Student: What kind of surface does this nanobody cover on its target, the WAPL domain-containing protein from Filarioidea?

Tutor: A mostly helical one, with hydrophobic side chains and glycines among polar and charged residues. The structures and outcomes here all come from computation, and none has been measured.

Student: Here are the sequences, each numbered straight through, with no antibody numbering scheme.

Target: MIGTTDIANIWFVALFCLTQILREDALGSQSLALEFLRTGMLRYVLESIADVNLSGSEINDIRSLDHCNVVLTLFIRLGLTSCGWNGLHDVNALQVLGSIPMWTNPPKDLFLASSFDLKARSVPSLYMNYVANIVYLCIALCSNSHWKRVSMQVLGLLSCSADVLNHLMRTNKRNSFLVKCGILVAHIYHFDTSARPIIEKSSCLNALRKLSGKMSSSPPAPSKAAFNTPRHLFSNSPRS

Starting nanobody: EVQLVESGGGLVQAGGSLRLSCVASGIIVRYSILAWYRQPPGNERDWVATILFSKTLYADSVKGRFTVSRDNAKNTLYLQMNSLEPEDTATYYCWDGINKIWGQGTLVTVSS

What does the first trial do, with valine in place of the binder's Ile33?

Tutor: Ile33, in CDR1, rests against the target's Met152 and Gln153. The variant ranks higher and becomes the baseline. Valine keeps Met152, while the binder's Tyr31 gains a backbone hydrogen bond to target Gln95, and its Leu52 and Phe53 reach target Leu155 and Leu94. The smaller side chain may let its neighbours settle closer.

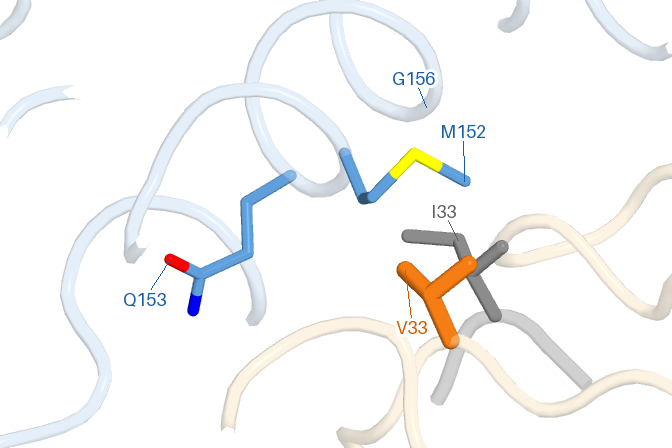
Valine in place of Ile33 near target Met152, Gln153 and Gly156, with the old side chain gray, the new one orange and target residues blue. Here and below, any dashes link polar atoms that lie close in one sampled model; the text goes by what most predictions agree on, which may be fewer bonds.

Student: What about leucine in place of Phe53?

Tutor: This CDR2 ring lies across the target's Leu94, Gln95, Gly98, Gln153, Gly156, Leu157 and Cys160. The predicted effect is strongly negative, and no reliable binding pose emerges. Glycines leave shallow hollows on helices, which a flat ring probably covers better than leucine can.

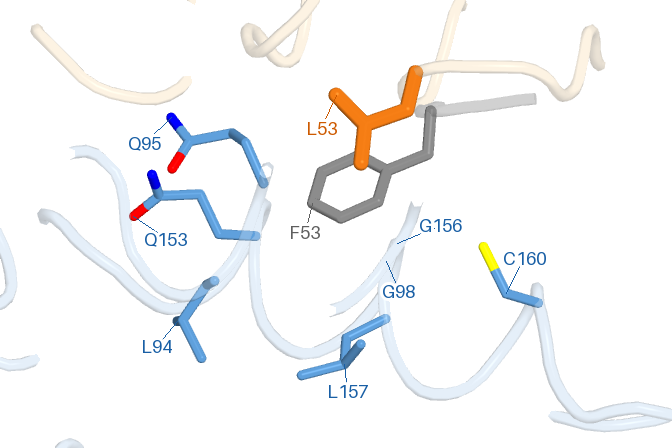
Leucine in place of Phe53, laid onto the earlier design's pose, with target Leu94, Gly98, Gly156 and Cys160.

Student: And aspartate in place of Asn99, with tryptophan in place of Lys100?

Tutor: In CDR3, Asn99 has no consistent partner, while Lys100 forms a salt bridge with target Asp192 and a hydrogen bond to Ser194. The pair scores far below the baseline, and its placement is uncertain. Removing a positive charge and adding a negative one near Asp192 could be responsible, but the replacements cannot be separated.

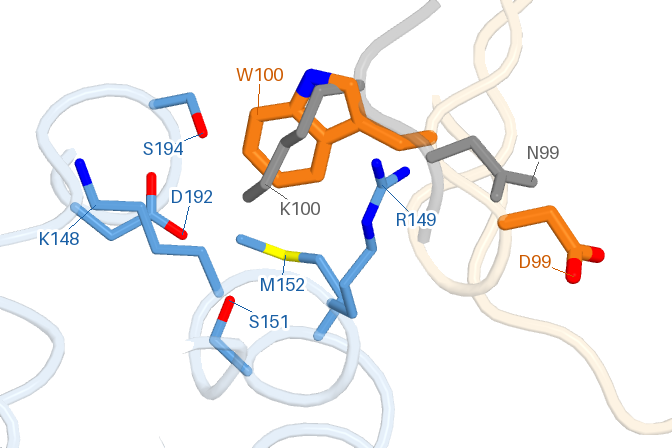
Aspartate in place of Asn99 and tryptophan in place of Lys100, with target Lys148, Asp192 and Ser194.

Student: How does tyrosine in place of Val33 fare?

Tutor: Val33 touches target Met152. This variant ranks far lower, with no dependable pose. Since valine also outranks isoleucine here, the space is probably too tight for a ring.

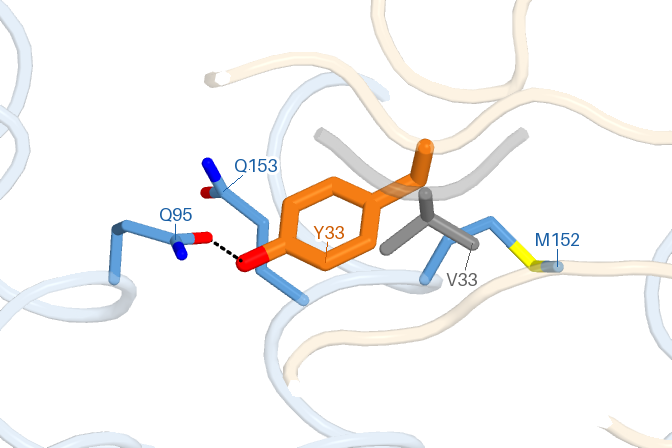
Tyrosine in place of Val33, with target Gln95, Met152 and Gln153.

Student: Suppose we have glutamine in place of Ile98 and proline in place of Asn99?

Tutor: Ile98 leans on target Gln153, and Asn99 has no regular contact. Together the replacements have a large negative predicted effect, leaving the complex poorly defined. Proline restricts the backbone and might distort CDR3, though this trial does not isolate it.

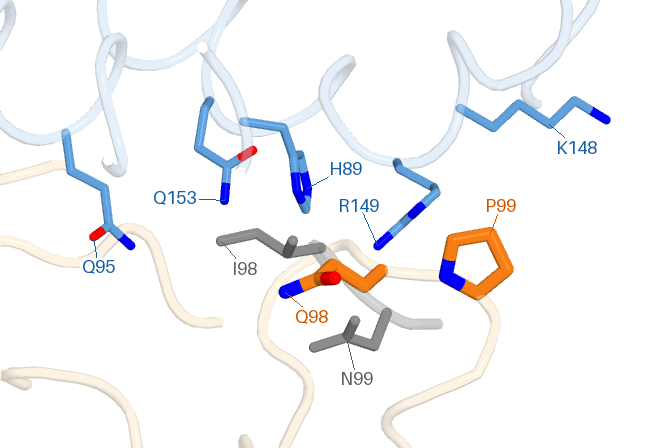
Glutamine in place of Ile98 and proline in place of Asn99, with target His89, Arg149 and Gln153.

Student: What about glycine in place of Tyr31, along with tyrosine in place of Val33?

Tutor: Tyr31 lies against target Gln95 and hydrogen-bonds to it through the backbone, while Val33 meets Met152. The design scores far below the baseline and cannot be placed reliably. Tyrosine at 33 does that alone, so we learn only that glycine at 31 does not rescue it.

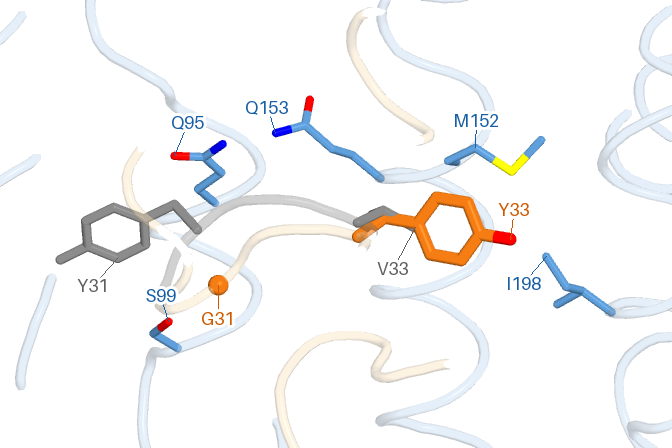
Glycine in place of Tyr31 and tyrosine in place of Val33, with target Gln95, Met152 and Gln153.

Student: And arginine in place of Lys100?

Tutor: Lysine links to the target's Asp192 and Ser194. Arginine ranks higher and is carried forward. It retains the Asp192 salt bridge, lies along target Lys148, and hydrogen-bonds to that residue's backbone and to Ser151. Its broad guanidinium group likely helps by serving several acceptors while keeping the charge.

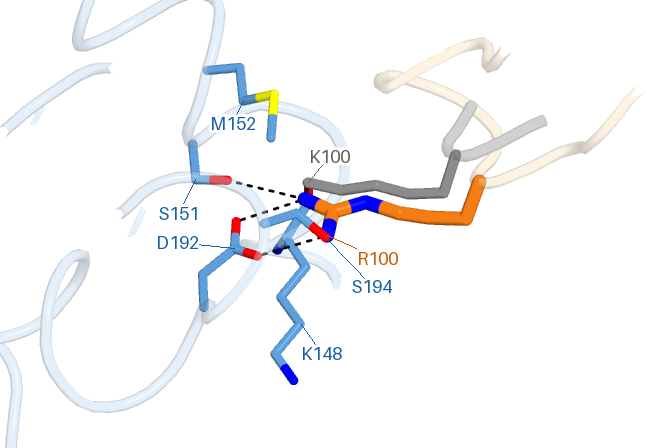
Arginine in place of Lys100, with target Lys148, Ser151, Asp192 and Ser194.

Student: What does glutamine in place of Ile98 do by itself?

Tutor: Isoleucine's partner is still target Gln153. The variant ranks lower, so Ile98 stays. Glutamine hydrogen-bonds to the target's His89, Gln95 and Gln153, while the binder's Tyr31 loses its backbone bond to Gln95. The contacts do not clearly explain the drop, but the new bonds may not repay the cost of taking a flexible polar group out of water.

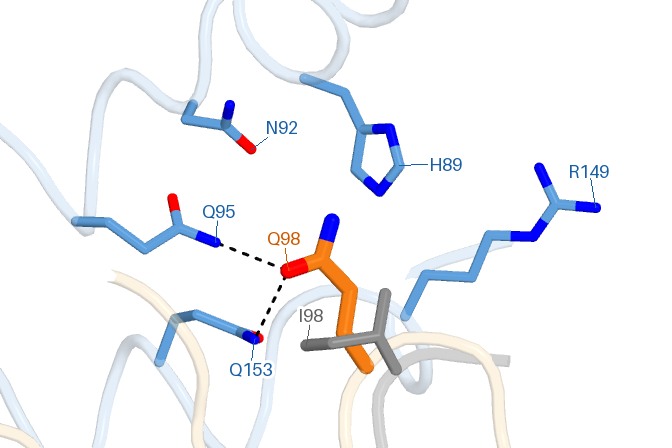
Glutamine in place of Ile98, with target His89, Gln95 and Gln153.

Student: And tryptophan in place of Ile98?

Tutor: Again the replacement removes isoleucine's contact with target Gln153. The predicted effect is strongly negative, with no trustworthy pose. The bulky indole probably has too little room.

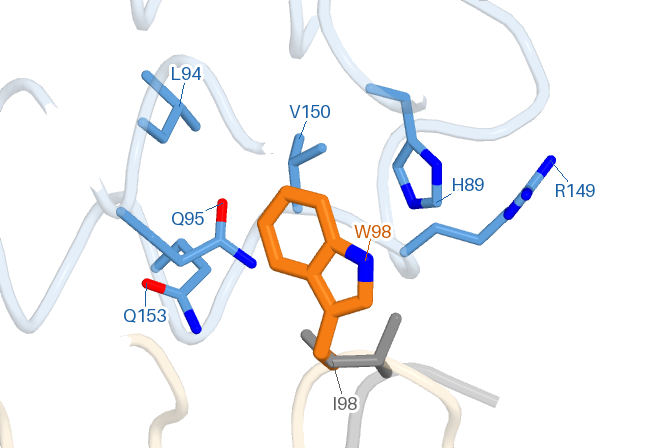
Tryptophan in place of Ile98, with target His89, Arg149 and Gln153.

Student: What happens with tyrosine in place of Trp95?

Tutor: The binder's Trp95, in CDR3, covers target Met152 and Ser194. Tyrosine scores far below it. The smaller ring loses Met152 and only grazes Ser194, although the binder's Arg100 gains a hydrogen bond to that serine. It seems to take the indole's breadth to span both residues.

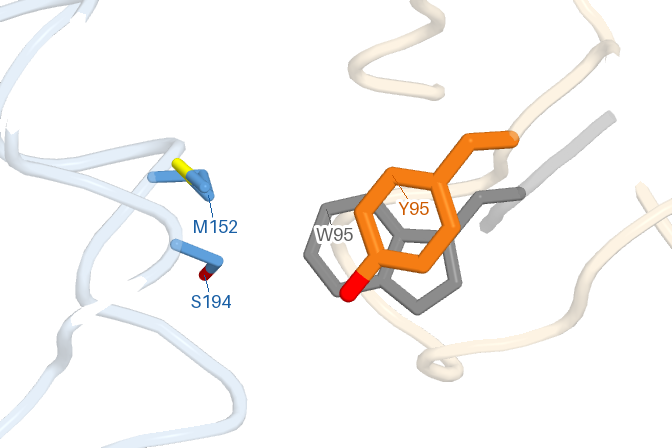
Tyrosine in place of Trp95, with target Met152 and Ser194.

Student: How about asparagine in place of Ile98?

Tutor: Ile98 sits against target Gln153. The ranking is essentially unchanged, and the baseline stands. Asparagine makes the same contact, suggesting that the position need not be hydrophobic if the side chain is compact.

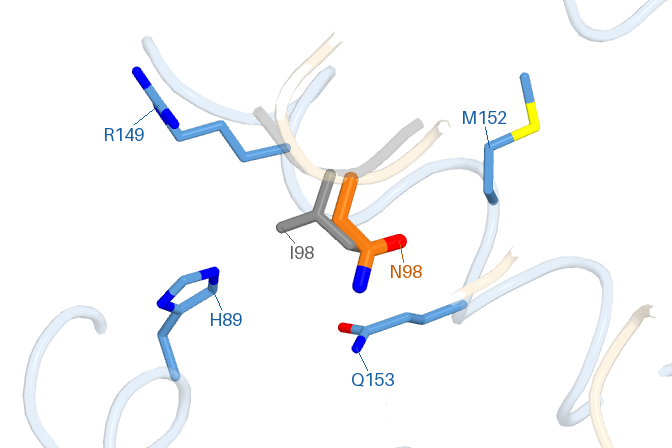
Asparagine in place of Ile98, with target His89, Arg149 and Gln153.

Student: And valine in place of Leu52?

Tutor: Leu52, in CDR2, contacts the target's Leu155 and Gly156. The variant ranks far lower. Valine keeps only Gly156, and the binder's Thr50 loses target Ile198. The shorter side chain probably leaves this hydrophobic patch underfilled.

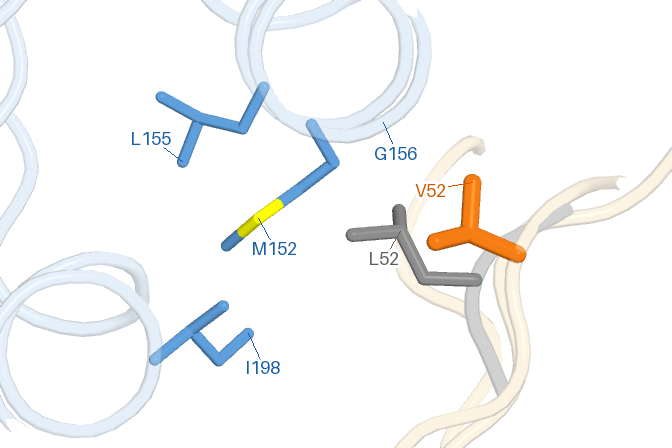
Valine in place of Leu52, with target Leu155, Gly156 and Ile198.

Student: What about tyrosine in place of Phe53, with tyrosine in place of Gly97?

Tutor: Phe53 occupies the patch around target Gly98 and Gly156, while Gly97, in CDR3, just brushes target Lys148 and Met152. The pair scores far below the baseline. Tyr53 hydrogen-bonds to the backbone of target Gln153 but loses Leu94. Tyr97 meets Met152 and framework Trp47 gains target Ile198, yet Trp95 loses both Met152 and Ser194. Tyr97 may crowd Trp95 out, though either replacement could contribute.

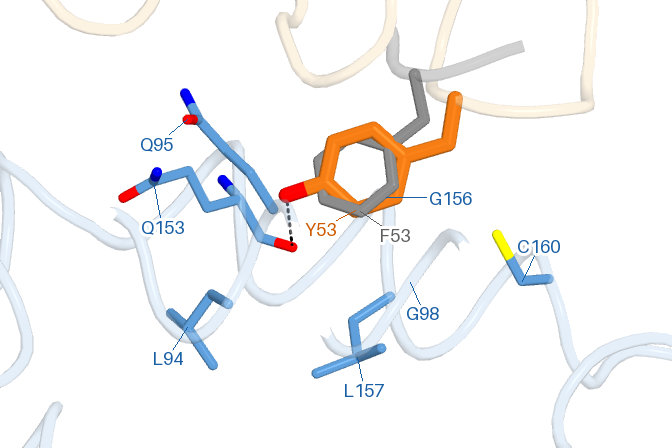
Tyrosine in place of Phe53, with target Leu94, Gly98, Gln153 and Gly156.

Student: And leucine in place of Val29, with threonine in place of Ile98?

Tutor: Val29, in CDR1, has no lasting target contact, and Ile98 touches Gln153. The predicted effect is positive, so both enter the baseline. Leu29 also lacks a steady partner, and Thr98 only skims target Arg149 and Gln153. The binder's Leu52 gains target Ile198, while Tyr31 loses its backbone bond to target Gln95. The binder may seat slightly differently, but the contacts give no clear explanation, and neither replacement can take sole credit.

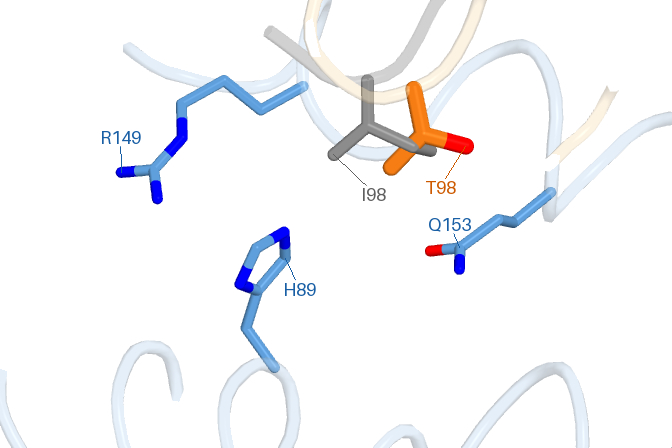
Threonine in place of Ile98, with target His89, Arg149 and Gln153.

Student: What about valine in place of Leu34, with serine in place of Gly97?

Tutor: Leu34, in CDR1, makes no consistent target contact, and Gly97 grazes Met152. This design ranks higher and becomes the baseline. Val34 has no steady partner either, but Ser97 rests on target Met152, and Trp47 gains target Ile198. Serine may fill a small gap without displacing Trp95, though valine could also help by adjusting the fold.

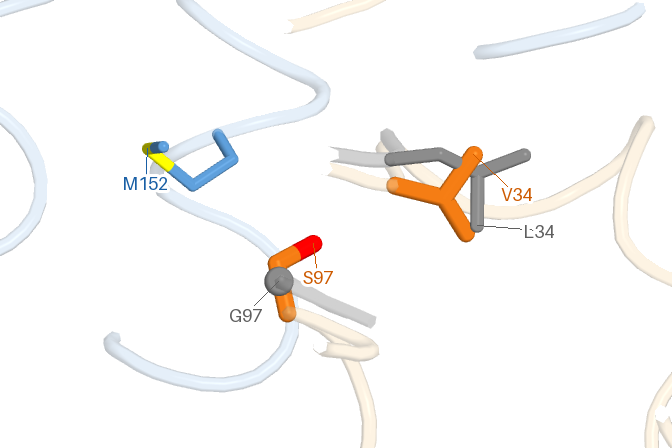
Serine in place of Gly97 and valine in place of Leu34, with target Met152.

Student: And alanine in place of Thr98?

Tutor: In the current baseline, Thr98 hydrogen-bonds to target Gln153. Alanine scores about level with it, so threonine stays. Ala98 only brushes target Arg149, Tyr31 gains a backbone hydrogen bond to Gln153, and Leu52 loses target Ile198. Threonine's bond appears dispensable, perhaps because Tyr31 compensates.

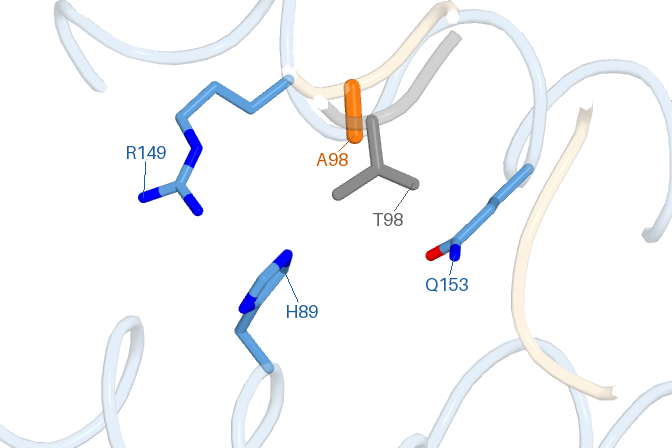
Alanine in place of Thr98, with target His89, Arg149 and Gln153.

Student: Which design comes out best overall?

Tutor: The one carrying Leu29, Val33, Val34, Ser97, Thr98 and Arg100. It ranks far higher than the start, and its interface is predicted with confidence.

Final nanobody: EVQLVESGGGLVQAGGSLRLSCVASGIILRYSVVAWYRQPPGNERDWVATILFSKTLYADSVKGRFTVSRDNAKNTLYLQMNSLEPEDTATYYCWDSTNRIWGQGTLVTVSS

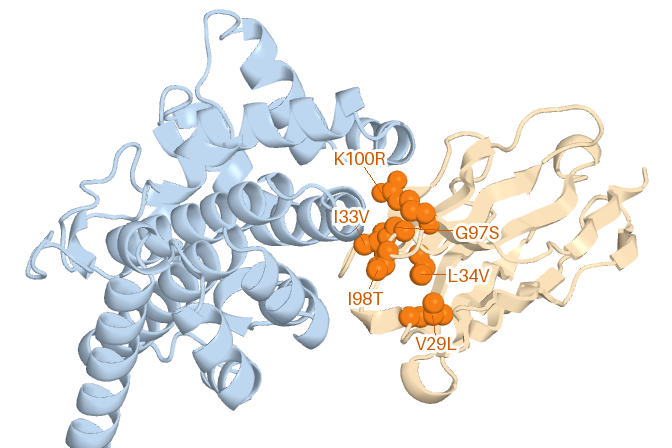
The whole final complex, with the target pale blue, the binder pale orange and side chains that differ from the start as orange spheres.

Student: So what does this target want from a binder?

Tutor: The predictions favor a close-fitting hydrophobic centre: binder Phe53 over target Gly98 and Gly156, Leu52 reaching target Leu155, and Trp95 spanning target Met152 and Ser194. At binder position 100 they favor arginine, pairing with target Asp192 and donating hydrogen bonds nearby. The binder's Trp47, Thr50 and Leu57 cover target Ile198, and its Asp60 pairs with target Lys201, though no trial varies them.

Around target Met152 and Gln153, compact side chains fare best: valine at binder position 33, serine at 97 in combination with Val34, and a modest residue such as threonine or alanine at 98. The predictions argue against large rings at 33 and 98, and possibly 97, against shrinking 52, 53 or 95, and against assuming that extra hydrogen bonds make a better design.